# Editing a minibinder against an OmpH family protein

The starting design is a 92-residue minibinder that rests its helix against a helical region of an OmpH family outer membrane protein from Phnomibacter ginsenosidimutans.

Target: MSTELGGLKKNYMGRIQQLQAKAPTMSQQEGEAAQAEINQMQMTLQQREAQLTQNLQEKQFKKMKEINDKIAEFLKSYNSSKKFAYIISRSPGDFVYFADSTYNITDDVIKGLNATYKPQQ

Starting design: SDRMLRLRRENLGNGRVRYTLRSRLEDADGNPHEAEYTLTVHDPNASDDDEDEEEEVDEDEDEEDDPAKAEARRQFRPIFEFQRRWLSRRRR

Modelled complex:
Amino acid sequence: MSTELGGLKKNYMGRIQQLQAKAPTMSQQEGEAAQAEINQMQMTLQQREAQLTQNLQEKQFKKMKEINDKIAEFLKSYNSSKKFAYIISRSPGDFVYFADSTYNITDDVIKGLNATYKPQQ
Amino acid sequence: SDRMLRLRRENLGNGRVRYTLRSRLEDADGNPHEAEYTLTVHDPNASDDDEDEEEEVDEDEDEEDDPAKAEARRQFRPIFEFQRRWLSRRRR
């Protein structure tokens, strides 16, 4: 979203350039006010960036939880006939040294989740 | 235009680091001008065990291995440039 934060950054940079151009002619009081203005603009940008980061992290966490809950629900139903004692996710470098490919259910899980998936509203 | 810059780094946890820049610059009449600026950046390599640090820095130094410190110096640069332009006119 290049959007409200991007616009604020552009205005910030433009304002700083104006202040830098006027700096050689500023009185002591004007220079001190300009330094305070620059500092305040940086604080405002940092606050807006932190807010956006927090919102994105909360959204990502909510999405991850929803996906994990759907996977767990599907695996509970899927396993009712397969009777596996454990179903685990596997990643490169995982602690699993060997897995027989006949027990790899990744494609079944993907197909099952896609079959029950509703378009986002 | 003899500027002394001190950069303090504080580890806030969860990958957040706070940089505080203190600037002391003397004008042409020998009057000191001091300022302090603070910003927070993300450093994914920061450990909660890291000690706080303070160092004297060179404003013209461009090379920096630490991405979070480099970002902090980049954000402080407009302040350095303003101070230099404002105070340099008073040297003569």

Binder Phe82 and Trp86 pack against the target between Leu19 and Ile38, surrounded by polar contacts from binder Tyr37, Gln75, Gln83, Arg85 and Arg89. All structures and binding effects here are computed, not measured, and may be mistaken. Each candidate is compared with the parent sequence, the best design so far.

## Y37E

Problem: Binder Tyr37, on the third strand, hydrogen-bonds to target Gln35 and packs against Asn39. Would Y37E be preferred over the parent sequence?

Solution: No, the parent is predicted to bind better. The candidate has no reliable pose, so the ring's packing may matter in this setting.

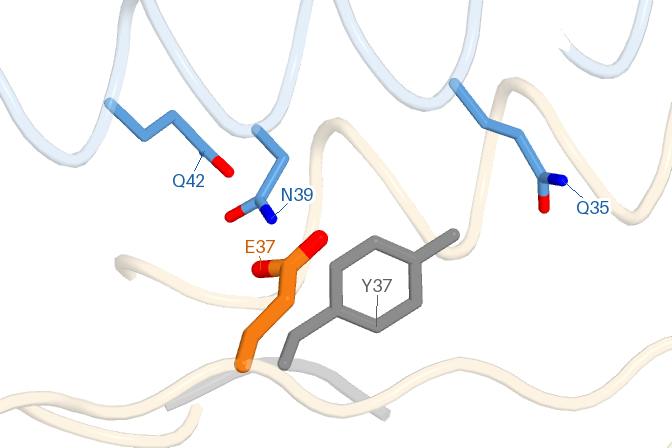
Y37E beside target Gln35, Asn39 and Gln42, with the old side chain gray, the new one orange and target residues blue. Throughout, dashed lines are the polar contacts of just the one model drawn; some don't hold up in repeat predictions, and the text doesn't count them.

## E81S

Problem: Glu81, in the binder's helix, grazes target Gln20. Is there any binding benefit from E81S?

Solution: None; it is a predicted liability. The pose becomes uncertain. So light a contact explains little, though serine generally favors helices less than glutamate.

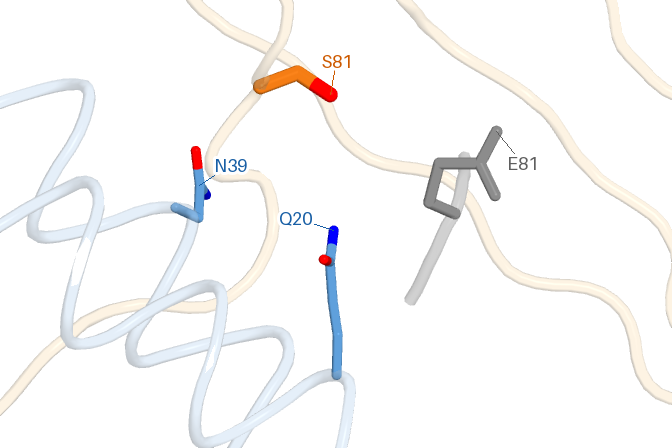
E81S, overlaid on the parent's pose, with target Gln20 and Asn39.

## I79S

Problem: Binder Ile79, also helical, lightly touches target Ile38 and Gln42. Does binding rise after I79S?

Solution: No, predicted binding falls. No dependable pose emerges, perhaps because serine cannot supply isoleucine's branched, nonpolar surface.

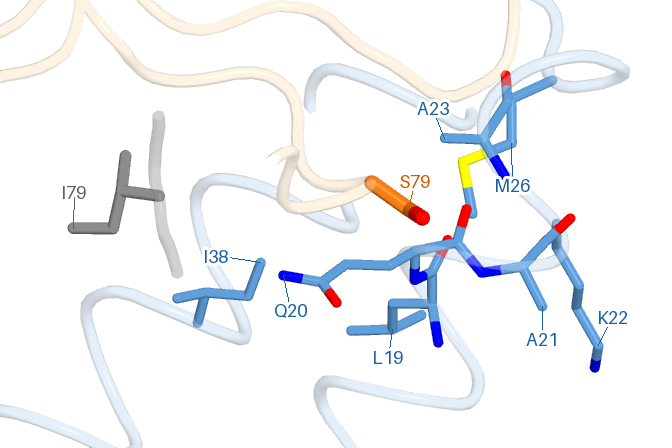
I79S, overlaid on the parent's pose, with target Leu19 through Ala23, Met26 and Ile38.

## P78A

Problem: Pro78, within the binder's helix, brushes target Ile16 and Gln20. How should P78A rank against the parent?

Solution: Above it in predicted binding, so P78A is carried forward. Ala78 packs on target Met13 and makes a backbone hydrogen bond to Gln20. Binder Thr38, Glu71 and Arg89 gain contacts with target Gln46, Lys9 and Gln28, respectively. Replacing proline probably lets the helix settle more regularly.

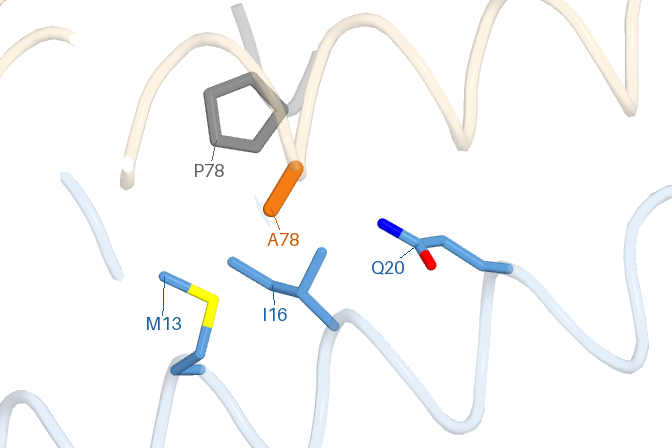
P78A with target Met13, Ile16 and Gln20.

## E81F

Problem: Binder Glu81 now packs on target Gln20. Does E81F strengthen, weaken or preserve binding?

Solution: It weakens binding greatly, by this estimate. The candidate lacks a trustworthy pose. As serine also loses here, glutamate's length and charge may both suit this spot.

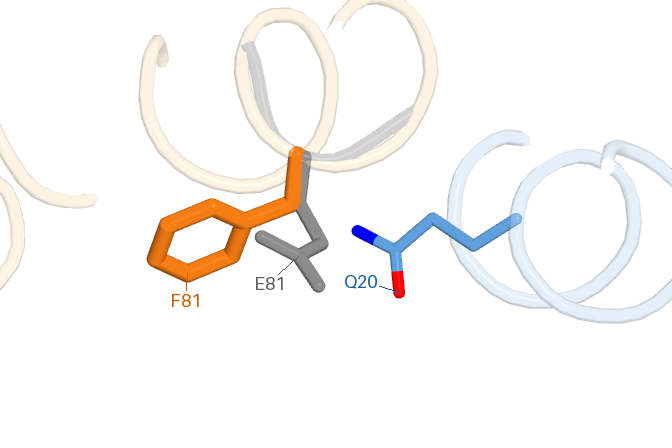
E81F, overlaid on the parent's pose, with target Gln20.

## R89I

Problem: Arg89, in the binder's tail, packs on target Pro24 and hydrogen-bonds to Gln28 and the Met26 backbone. Which binds more strongly, R89I or the parent?

Solution: The parent, by a wide predicted margin. The candidate's placement is unresolved, plausibly because isoleucine's side chain cannot donate hydrogen bonds.

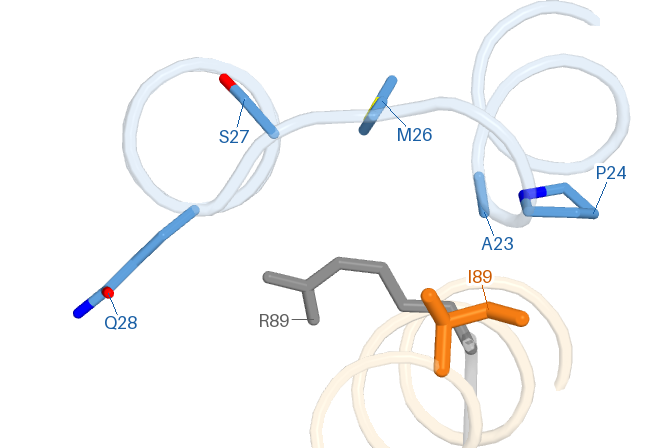
R89I with target Ala23, Pro24, Met26, Ser27 and Gln28.

## E71A and F82S

Problem: In the binder's helix, Glu71 forms a salt bridge with target Lys9, and Phe82 packs against Leu19, Gln20, Ala23, Met26, Ala34 and Ile38. Would E71A with F82S be preferred?

Solution: No, the parent is expected to bind far better. No convincing pose remains. Emptying the largely hydrophobic patch is a likely cause, but the charge pair disappears too.

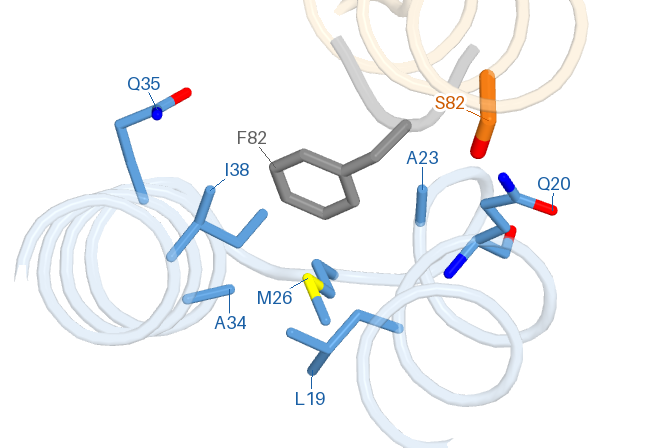
F82S, overlaid on the parent's pose, with target residues including Leu19, Met26 and Ile38.

## I79L

Problem: Binder Ile79 now packs on target Ile38 and Gln42. Does I79L bring any binding benefit?

Solution: No, it is a computed drawback, and the pose is in doubt. Leucine is similarly hydrophobic but branches differently, suggesting that shape matters here.

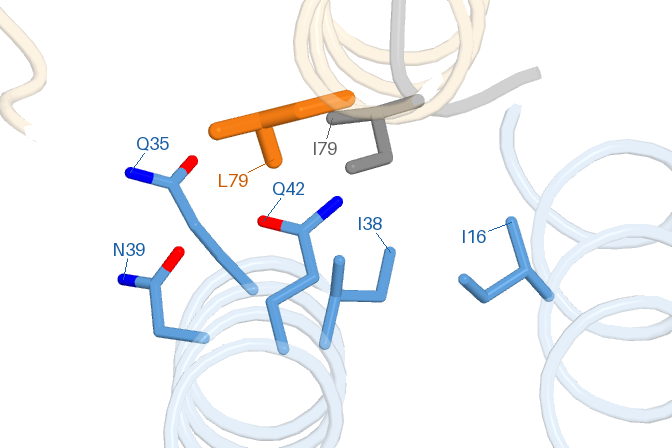
I79L with target Ile16, Gln35, Ile38, Asn39 and Gln42.

## A78R

Problem: Binder Ala78 touches target Met13 and bonds through its backbone to Gln20. Determine whether binding rises after A78R.

Solution: It falls in the prediction. Arg78 only skims target Ile16, Gln17 and Gln20, while binder Thr38, Glu71 and Gln83 lose contacts. The long, charged side chain may prevent close seating.

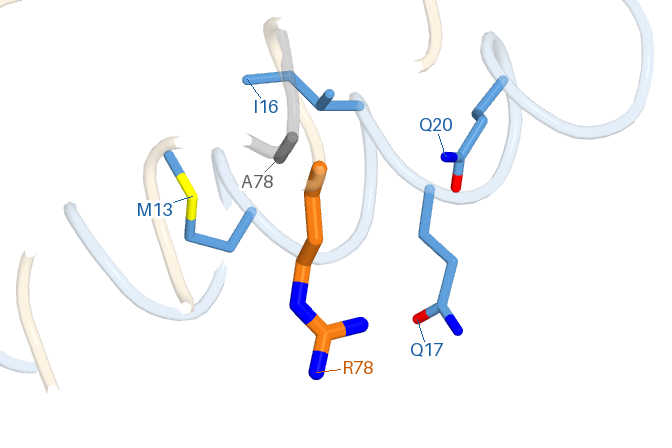
A78R with target Met13, Ile16, Gln17 and Gln20.

## T38N and F82Q

Problem: Binder Thr38, on the third strand, packs on target Gln46, and Phe82 fills the patch around Leu19 and Met26. Where does T38N with F82Q rank?

Solution: Far below the parent in predicted binding, with no settled pose. Polar glutamine probably replaces the ring poorly, although T38N may contribute.

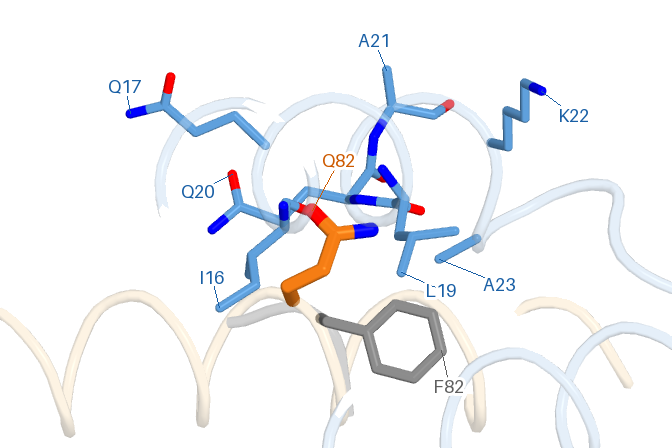
F82Q, overlaid on the parent's pose, with target Ile16, Gln17 and Leu19 through Ala23.

## Y37H and F82P

Problem: Binder Tyr37 hydrogen-bonds to target Gln35, and Phe82 covers the hydrophobic patch. What is the best estimate for Y37H with F82P?

Solution: Much weaker predicted binding. The pose cannot be trusted. Proline removes the aromatic ring and may kink the helix, but its effect cannot be separated from histidine's.

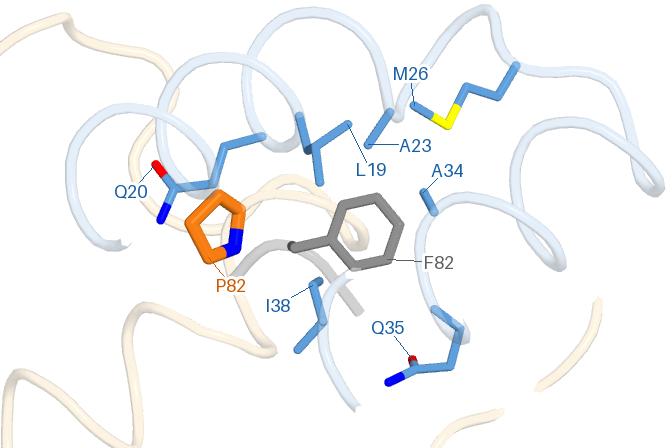
F82P, overlaid on the parent's pose, with target residues including Leu19, Met26 and Ile38.

## R85W

Problem: Arg85, in the binder's helix, packs on target Gln20 and hydrogen-bonds to its backbone. Which ranks higher, R85W or the parent?

Solution: The parent is predicted to bind far more strongly. The candidate finds no clear pose. A rigid ring may fit poorly where flexible, positively charged arginine lies.

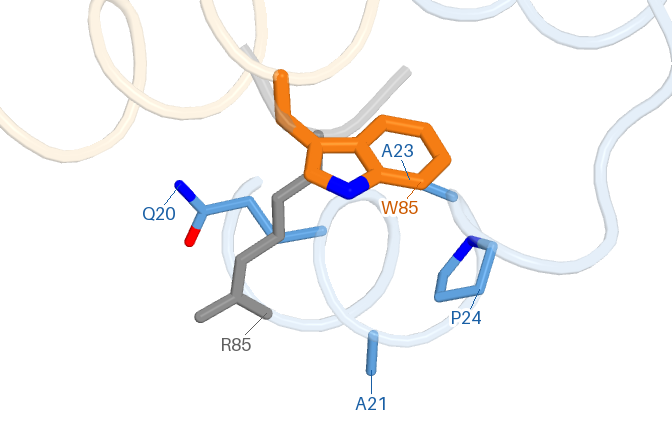
R85W with target Gln20, Ala21, Ala23 and Pro24.

## Q75W

Problem: Gln75, in the binder's helix, now only grazes target Lys9, Met13, Gln42 and Leu45. Would Q75W be preferred?

Solution: Yes, it is predicted to bind far better and becomes the parent sequence. Trp75 packs on target Tyr12, Met13, Ile16 and Leu45, probably covering a hydrophobic surface that glutamine underuses. Binder Thr38 trades its packing on target Gln46 for a backbone hydrogen bond to Gln42. Binder Thr40 gains one to target Lys9, where Glu71 loses packing.

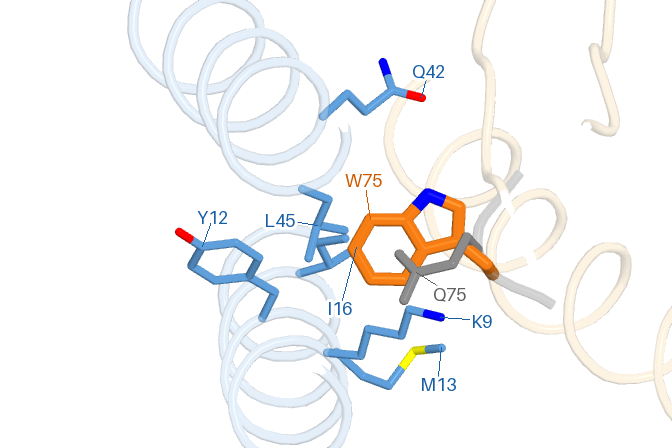
Q75W with target Lys9, Tyr12, Met13, Ile16, Gln42 and Leu45.

## A78M and R85Y

Problem: Binder Ala78 contacts target Met13 and Gln20, while Arg85 packs on Gln20 and Pro24 and bonds to the Gln20 backbone. Is there any benefit from A78M with R85Y?

Solution: None; the pair is a large predicted liability. Met78 adds packing on target Ile16 and Gln17, but Tyr85 leaves Gln20, resting on Ala23 and Pro24. Binder Glu81, Gln83 and Trp86 lose contacts, while Thr38 and Arg89 gain some. Either bulky replacement could be shifting the helix.

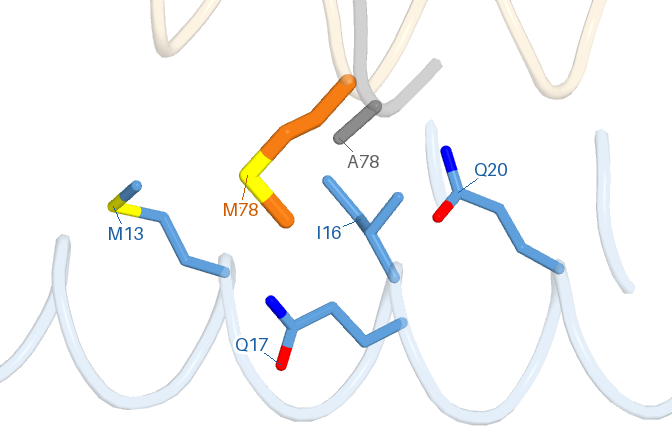
A78M with target Met13, Ile16, Gln17 and Gln20.

## N14Q and Y37E

Problem: Binder Asn14, in a loop, has no lasting target contact. Tyr37 hydrogen-bonds to target Gln35 and packs on Gln42. Does binding rise after N14Q with Y37E?

Solution: Yes, predicted binding rises, and both edits are kept. Glu37 hydrogen-bonds to target Gln35 and Gln42, while Gln14 brushes Thr53 and Gln57. Binder Trp75 gains target Met41 and Trp86 bonds to the Ser27 backbone, though binder Thr38 and Thr40 lose their backbone bonds. Since Y37E alone loses in the starting design, the gain may depend on N14Q or on the setting created by Ala78 and Trp75.

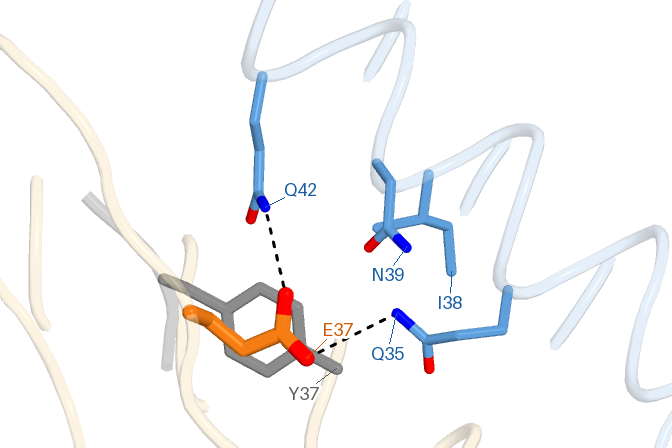
Y37E with target Gln35, Ile38, Asn39 and Gln42.

## E37K and R85E

Problem: Binder Glu37 bonds to target Gln35 and Gln42, and Arg85 packs on Gln20 and Pro24. How should E37K with R85E rank?

Solution: Far below the parent in computed binding. Lys37 bonds to target Asn39 instead, and Glu85 scarcely reaches Gln20, Ala23 and Pro24. Binder Trp75, Ala78 and Trp86 lose contacts, which gains at Gln14, Arg16 and Thr38 apparently cannot offset. Either charge reversal could be responsible.

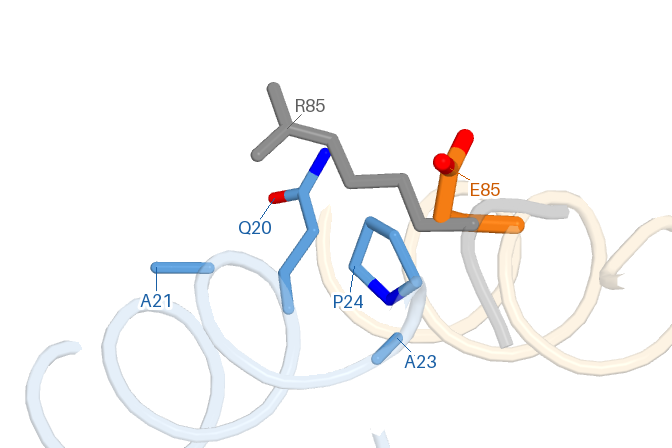
R85E with target Gln20, Ala21, Ala23 and Pro24.

## R85F

Problem: Binder Arg85 lies against target Gln20 and Pro24. Does R85F strengthen, weaken or preserve binding?

Solution: It weakens binding sharply, by this estimate. Phe85 packs only on target Ala23. Binder Thr40 regains its bond to target Lys9, but Glu37 loses Gln35, and Trp75 loses Met41 and a hydrogen bond to Gln42. Arginine's reach probably helps keep the wider interface aligned.

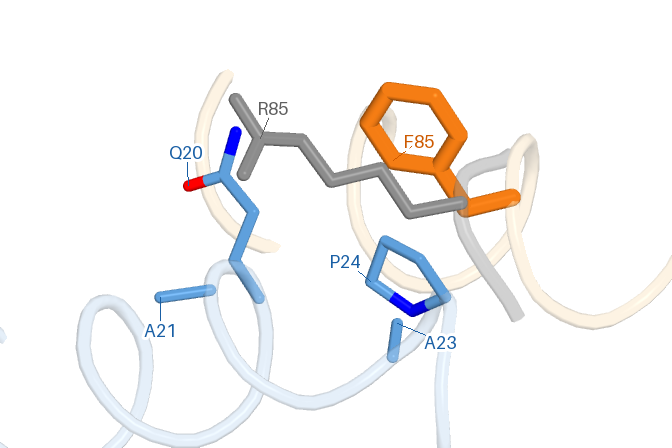
R85F with target Gln20, Ala21, Ala23 and Pro24.

## What this target wants from a binder

The best design carries N14Q, Y37E, Q75W and P78A. It is predicted to bind far better than the start, with a confidently modelled interface.

Final design: SDRMLRLRRENLGQGRVRYTLRSRLEDADGNPHEAEETLTVHDPNASDDDEDEEEEVDEDEDEEDDPAKAEARRWFRAIFEFQRRWLSRRRR

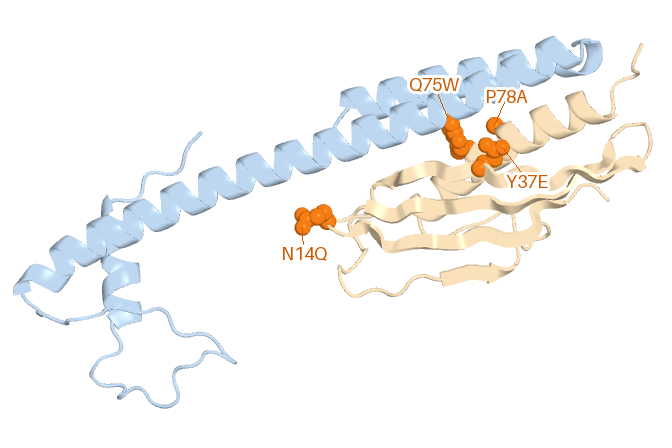
The final complex, with the target pale blue, the binder pale orange and side chains that differ from the start as orange spheres.

The predictions favor a helix with aromatic anchors. Binder Trp75 covers target Tyr12, Ile16, Met41 and Leu45, Phe82 fills the patch around Leu19, Met26 and Ile38, and Trp86 lies against Gln28, Gly31 and Glu32. Only Trp75 is tested by an edit on its own. Between the anchors, small alanine suits binder position 78 and isoleucine suits 79.

Around this core, the predictions favor long polar side chains: binder Glu81 and Arg85 by target Gln20, and Arg89 by Met26 and Gln28. Binder Glu37 pairs with target Gln35 and Gln42, though it is favored only in the later design, together with Gln14.

The predictions argue against proline or arginine at binder position 78, serine or leucine at 79, serine or phenylalanine at 81, aromatic rings at 85 and isoleucine at 89. Every candidate that gives up Phe82 also fares far worse.